The target is a bacterial CopY family transcriptional regulator.

Target sequence: MSSKYLSKREQQIMEVVYRLGEVTALQVTEALPGNATNSTVRTLLRILEEKGQLTHKTVDGKFVYQAAHAPDREGKSALGKVVDTFFKGSVSQTVAALLDDQDQLNPDEIAELERLIAKAKQEGR

Starting nanobody, numbered sequentially along the chain: QVQLQESGGGLVQAGGSLRLSCAASGSFSSSDDMGWYRQAPGKQRELVAVINDEDAAYADSVKGRFTISRDNAKNTVYLQMDSLRPEDTAVYYCNAVDWDDGVSEYWGQGTQVTVSS

The structures and binding effects described here may look convincing, but all are computed predictions and none has been measured.

The first mutant combines p.Asn52Leu and p.Asp53Asn in the nanobody's CDR2, and it ranks worse than the starting design, which remains the baseline. Both original residues hydrogen-bond to target Ser39, Asn52 through the serine's backbone. A leucine side chain cannot make such a bond and asparagine drops the charge at 53, but the mutant cannot be placed reliably on the target, so the cause is unclear.

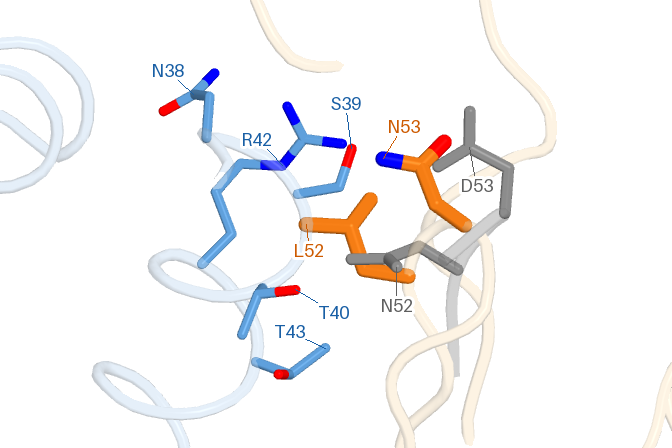
Mutations p.Asn52Leu and p.Asp53Asn are overlaid on the baseline pose near target Ser39 and Arg42, with old side chains gray, new ones orange and target residues blue. In every panel, a dashed line is a polar contact in that particular model; the text follows the consensus of the predictions, so the two can differ.

With p.Glu54Asp in CDR2 and p.Val97Leu in CDR3, the design ranks about the same, and the baseline stays. Binder Glu54 hydrogen-bonds to target Thr37, while Val97 rests against target Phe63. The new contacts are uncertain, though keeping one residue acidic and the other aliphatic may explain the tolerance.

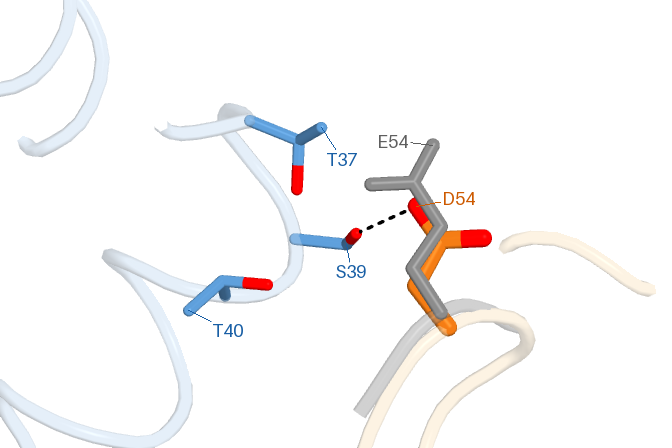
Mutation p.Glu54Asp is shown beside target Thr37, Ser39 and Thr40.

Pairing p.Ala57Trp with p.Trp99Met makes the modelled interface deteriorate. In the baseline, Ala57 of CDR2 touches target Ile47, and Trp99 of CDR3 lies against target Ala25, Arg42 and Phe63. Crowding by the much larger residue at 57 is one possibility, but there is no dependable pose to check it against.

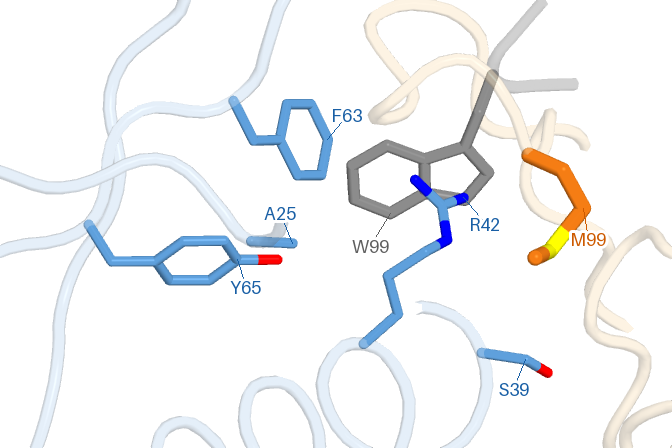
Mutation p.Trp99Met appears with target Ala25, Arg42, Phe63 and Tyr65.

The mutant carrying p.Asn52Arg, p.Val97Tyr and p.Trp99Tyr ranks worse. It alters both the CDR2 contact with target Ser39 and the CDR3 contacts with target Phe63, and its own binding geometry is unresolved. A long, positive side chain at 52 might fit poorly so near target Arg42, although the tyrosines could also contribute.

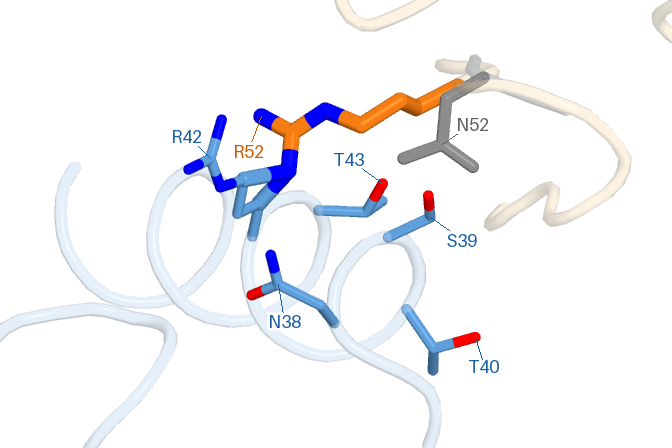
Target Ser39, Arg42 and Thr43 are drawn around p.Asn52Arg.

When p.Ser31Asp, p.Glu54Leu and p.Asn95Tyr are made together, the modelled interface deteriorates. Each original residue forms a hydrogen bond: Ser31 of CDR1 through its backbone to target Arg42, Glu54 to target Thr37, and Asn95 of CDR3 to target Arg46. The mutant's placement is too uncertain to tell which bonds survive.

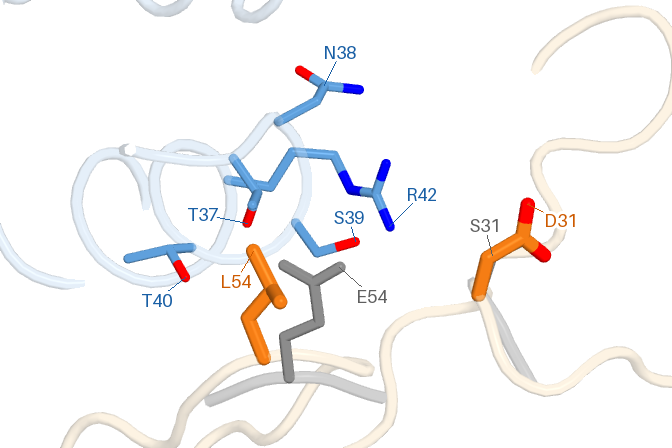
Mutations p.Glu54Leu and p.Ser31Asp are overlaid on the baseline pose near target Thr37, Ser39 and Arg42.

On its own, p.Asn52Ala ranks better and becomes the baseline. Alanine gives up the hydrogen bond to the backbone of target Ser39 but still sits against that residue. Its neighbours in CDR2 adjust: Asp53 trades its hydrogen bond to target Ser39 for packing, Glu54 loses its bond to target Thr37 and its contact with Ser39, and Asp55 gains hydrogen bonds to both. The smaller side chain seems to let the loop settle more favorably, so a hydrogen bond is not always worth keeping.

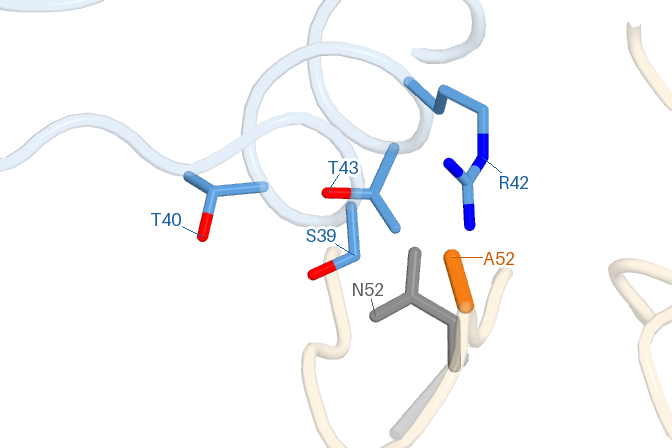
Mutation p.Asn52Ala is shown with target Ser39, Thr40, Arg42 and Thr43.

Adding p.Val50Glu, p.Asp55Leu and p.Asp100Gln gives a mutant that ranks far worse. Baseline Val50 in CDR2 packs against target Thr43 and Arg46, and Asp55 hydrogen-bonds to target Thr37, Ser39 and Thr40, whereas Asp100 has no lasting contact. No trustworthy pose emerges. Forcing a charged group into the valine's packing site is a plausible cost, but it cannot be separated from the other mutations.

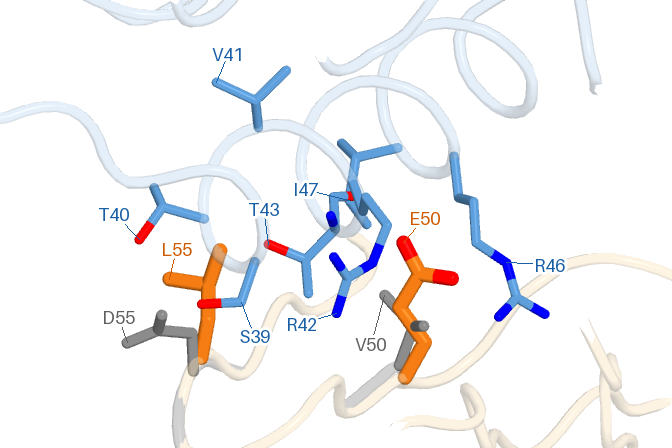
Mutations p.Asp55Leu and p.Val50Glu are laid onto the baseline pose beside target Ser39, Thr40, Thr43 and Arg46.

With p.Asp32Phe in CDR1 and p.Asp101Tyr and p.Gly102Glu in CDR3, the modelled interface improves greatly, and all three are carried forward. Direct contacts do not explain the gain. Binder residue 32 has no stable partner on the target before or after, Tyr101 only grazes target Gly61 and Lys62, and Glu102 brushes target Gly61 as the glycine did. An effect on loop conformation is conceivable, but no single mutation can be credited.

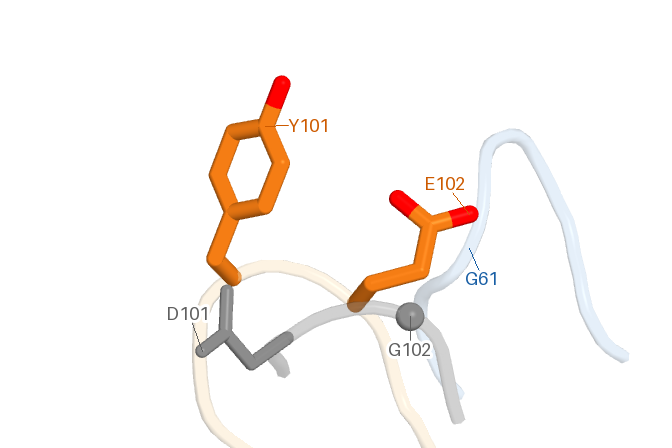
Mutations p.Asp101Tyr and p.Gly102Glu appear next to target Gly61.

The combination of p.Asp33Leu, p.Val50Tyr and p.Ala52Gly ranks far worse than this new baseline. Leucine cannot reproduce the salt bridge between Asp33 of CDR1 and target Arg42. Tyrosine adds bulk where Val50 meets target Thr43 and Arg46, and glycine removes the methyl group beside target Ser39. Any of these could matter, and the mutant's contacts cannot be assigned with confidence.

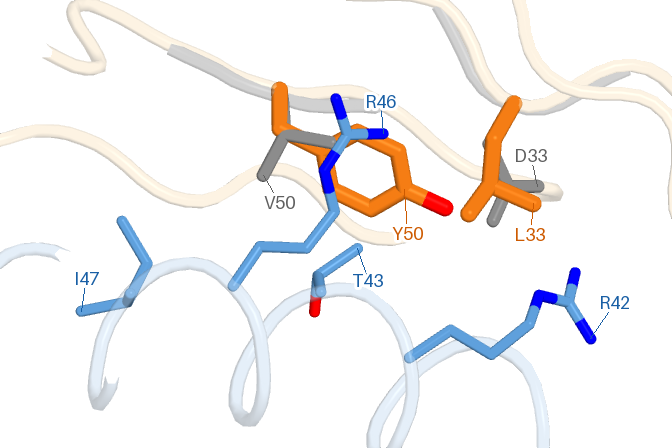
Mutations p.Val50Tyr and p.Asp33Leu are superimposed on the baseline pose with target Arg42, Thr43 and Arg46.

Under p.Val50Asn, p.Asp55His and p.Tyr58Leu, all in CDR2, the modelled interface deteriorates sharply. Asn50 hardly reaches target Thr43 and Arg46, against which valine packs. His55 keeps a hydrogen bond to target Thr40 but loses those to its backbone and to Ser39. Binder residue 58 only skims target Ile47 in either form. Looser packing at 50 is a reasonable suspect, though it is not isolated here.

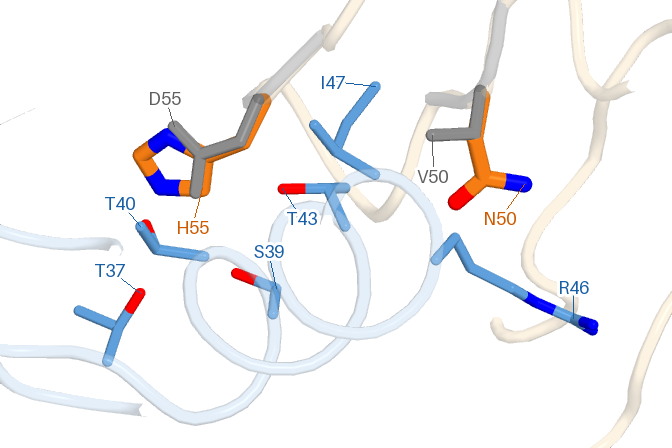
Mutations p.Asp55His and p.Val50Asn are shown with target Ser39, Thr40, Thr43 and Arg46.

Together, p.Phe32Tyr, p.Glu54Asp and p.Trp99Glu leave the ranking about level and are not retained. Binder residues 32 and 54 make no persistent contact either way. Trp99, however, lies against target Ala25, Arg42, Leu45, Arg46, Phe63 and Tyr65, and glutamate keeps only the Phe63 contact. The contacts do not explain why so much lost packing costs so little; attraction to the nearby target arginines might compensate.

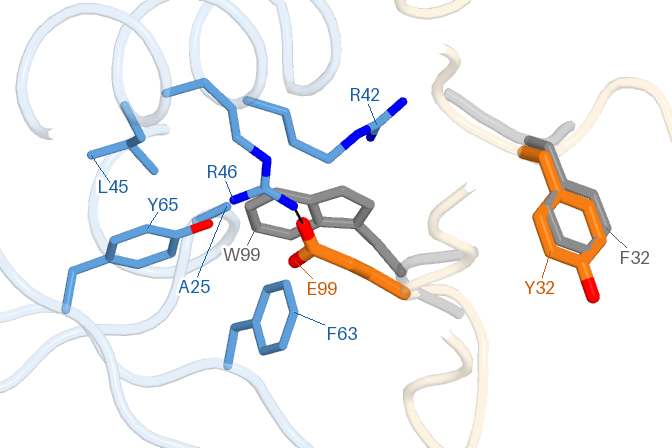
Mutations p.Trp99Glu and p.Phe32Tyr appear with target Ala25, Arg42, Leu45, Arg46, Phe63 and Tyr65.

A mutant with p.Val50Thr, p.Ala52Thr and p.Trp99Tyr ranks worse. Thr50 preserves the valine's contacts, but Tyr99 reaches only target Arg42 and Phe63. Thr52 touches target Thr43 as well as Ser39, and CDR2 slips back toward its starting pattern: Asp53 and Glu54 regain their hydrogen bonds, while Asp55 loses those to target Ser39 and the Thr40 backbone. This fits the idea that the better loop arrangement needs a small residue at 52, without proving it.

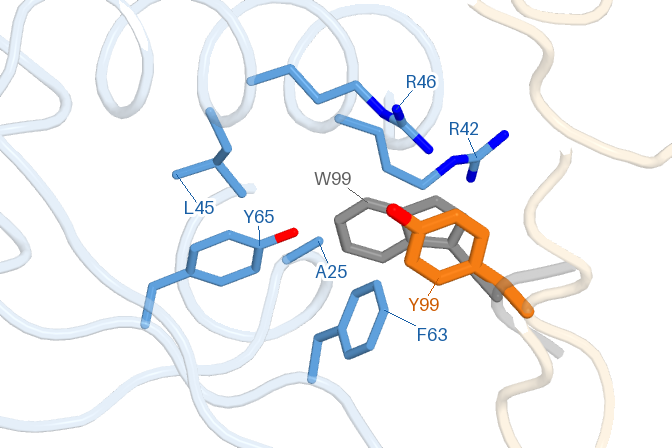
Target Arg42, Leu45, Arg46, Phe63 and Tyr65 are drawn around p.Trp99Tyr.

After p.Asp55Ser and p.Ala56Thr, the modelled interface deteriorates. Ser55 hydrogen-bonds to target Thr40 and Thr43 but lacks the aspartate's bonds to target Ser39 and the Thr40 backbone. Thr56 adds only a glancing contact with target Thr43, where alanine has no steady one. Serine may give up polar contacts while being too small to offer much in return.

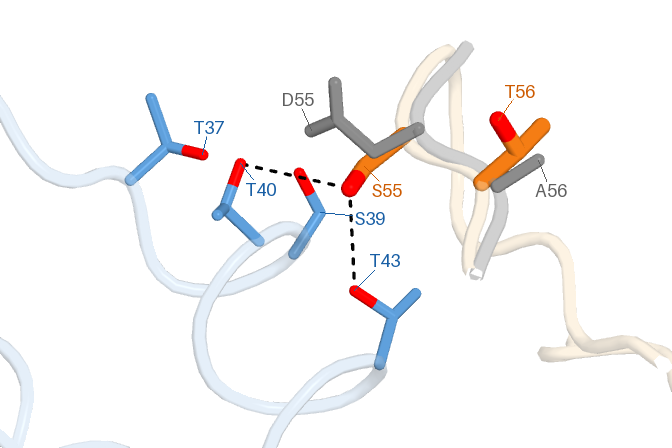
Mutations p.Asp55Ser and p.Ala56Thr are shown beside target Ser39, Thr40 and Thr43.

Tested alone, p.Glu54Asp ranks about the same, so the baseline keeps Glu54. Neither side chain holds a contact with the target. Although this position hydrogen-bonds to target Thr37 in the starting design, it now appears peripheral, and shortening it by a methylene group makes little difference.

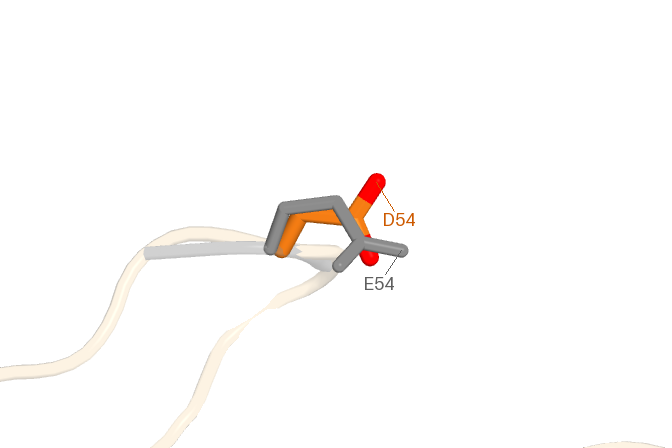
Mutation p.Glu54Asp is shown with no target residue near enough to draw.

The pair p.Asp55Met and p.Asp98Asn ranks better, and both join the baseline. Met55 replaces the aspartate's hydrogen bonds with packing across target Ser39, Thr40 and Thr43. Residue 98 in CDR3 has no steady contact in either form. Threonines carry methyl groups as well as hydroxyls, so a flexible nonpolar chain may suit this apparently polar stretch of helix. That makes Met55 the likelier contributor, though an indirect effect of Asn98 remains possible.

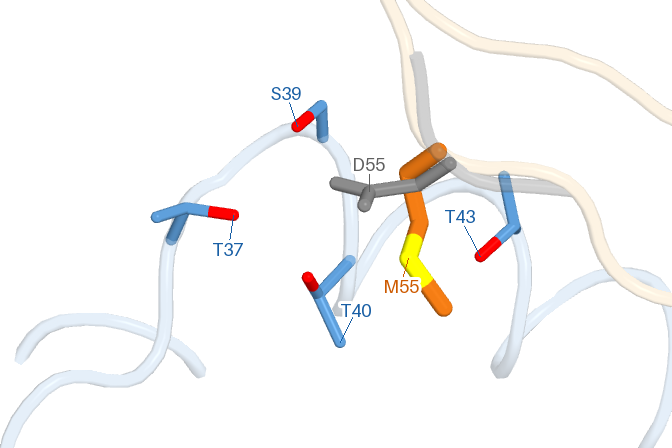
Mutation p.Asp55Met appears with target Thr37, Ser39, Thr40 and Thr43.

Introducing p.Ala57Pro and p.Val103Ser makes the modelled interface deteriorate markedly. Pro57 still touches target Thr43 and Ile47. Ser103 in CDR3 keeps the backbone-to-backbone hydrogen bond with target Gly61 and adds bonds to the backbone of Gly61 and Phe63, but no longer packs against Gly61. Binder Met55 also loses contact with target Ser39. These modest shifts hardly account for so large a drop; backbone strain from proline or the cost of burying a hydroxyl may be involved.

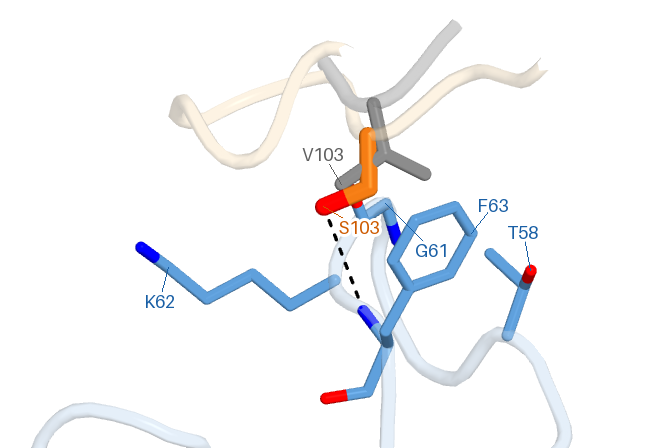
Mutation p.Val103Ser is shown beside target Thr58, Gly61, Lys62 and Phe63.

The mutant bearing p.Val50Gln, p.Asn95Ile and p.Tyr101Met ranks far worse. Gln50 loses the contact with target Thr43, Ile95 loses the hydrogen bond to target Arg46, and Met101 remains marginal. Target Arg46 also parts from binder Tyr37 and Trp99 and forms a salt bridge with binder Glu105, while Met55 leaves target Ser39. The new salt bridge apparently does not make up for the disrupted contacts.

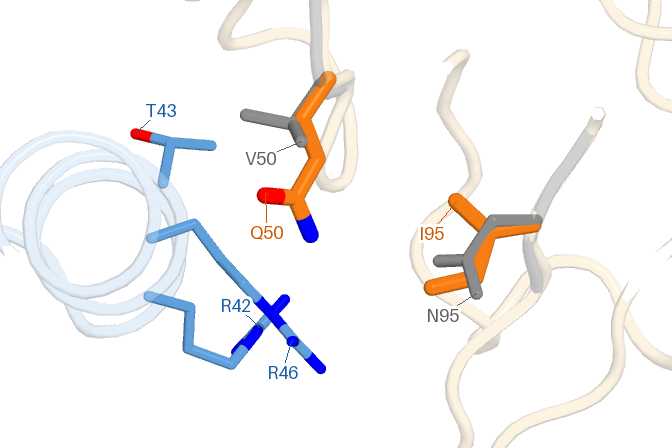
Mutations p.Val50Gln and p.Asn95Ile appear with target Arg42, Thr43 and Arg46.

With p.Ala59Leu and p.Asn95Tyr, the design ranks worse. Leu59 in CDR2 packs against target Glu50, whereas alanine only grazes target Ile47. Tyr95 both hydrogen-bonds to and lies against target Arg46, and binder Glu105 gains a salt bridge to that arginine and a contact with target Phe63. Yet the arginine loses its contacts with binder Tyr37, Val50 and Trp99, which suggests that its original setting matters more than the added contacts.

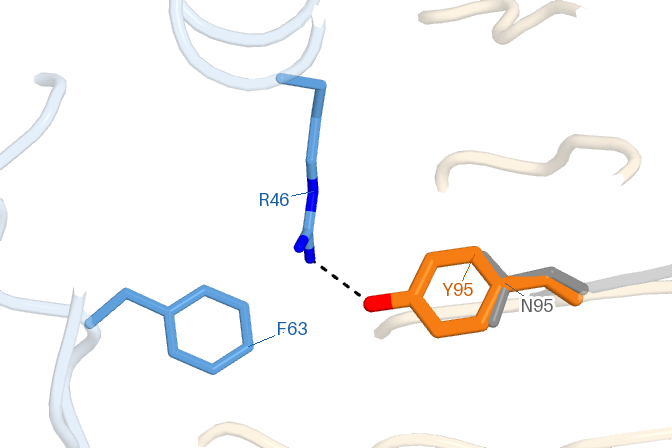
Mutation p.Asn95Tyr is shown with target Arg46 and Phe63.

The best design overall carries p.Asp32Phe, p.Asn52Ala, p.Asp55Met, p.Asp98Asn, p.Asp101Tyr and p.Gly102Glu. It ranks far better than the start, and its interface is predicted with confidence.

Final sequence: QVQLQESGGGLVQAGGSLRLSCAASGSFSSSFDMGWYRQAPGKQRELVAVIADEMAAYADSVKGRFTISRDNAKNTVYLQMDSLRPEDTAVYYCNAVNWDYEVSEYWGQGTQVTVSS

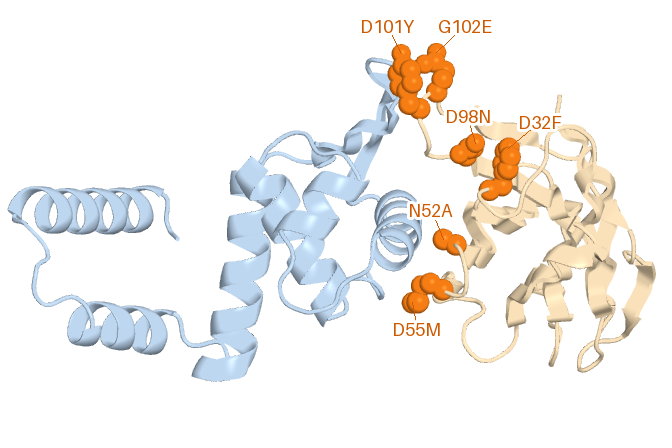
The whole final complex is shown with the target pale blue, the binder pale orange and side chains that differ from the start as orange spheres.

For this target, the predictions favor a binder that engages the helical arginines. Binder Asp33 and Asp53 form salt bridges with target Arg42, while Tyr37 and Asn95 hydrogen-bond to target Arg46, and Leu47, Val50 and Trp99 pack around it. Compact, nonpolar valine at 50 and short, polar asparagine at 95 look worth keeping: every mutant that replaces either ranks worse or far worse, although always alongside other mutations.

Along target Ser39, Thr40 and Thr43, the models favor alanine at binder position 52, the only gain traced to a single mutation, and probably methionine at 55. Nonpolar character there is no guarantee, since the mutant containing Leu55 ranks far worse. Small Ala57 covers target Thr43 and Ile47, and framework Asp60 pairs with target Lys51.

At target Phe63, the favored design offers hydrophobic Val97, Trp99 and Val103, with a backbone hydrogen bond from Val103 to target Gly61. Tryptophan packs broadly at 99, but the level result with glutamate suggests it is not indispensable. Binder Phe32, Tyr101 and Glu102 are favored as a set despite scant contact, and position 54 accepts either acid. The predictions argue against enlarging binder residues 50 or 52, against combinations with tryptophan or proline at 57 or serine at 103, and against gaining contacts at the expense of those around target Arg46.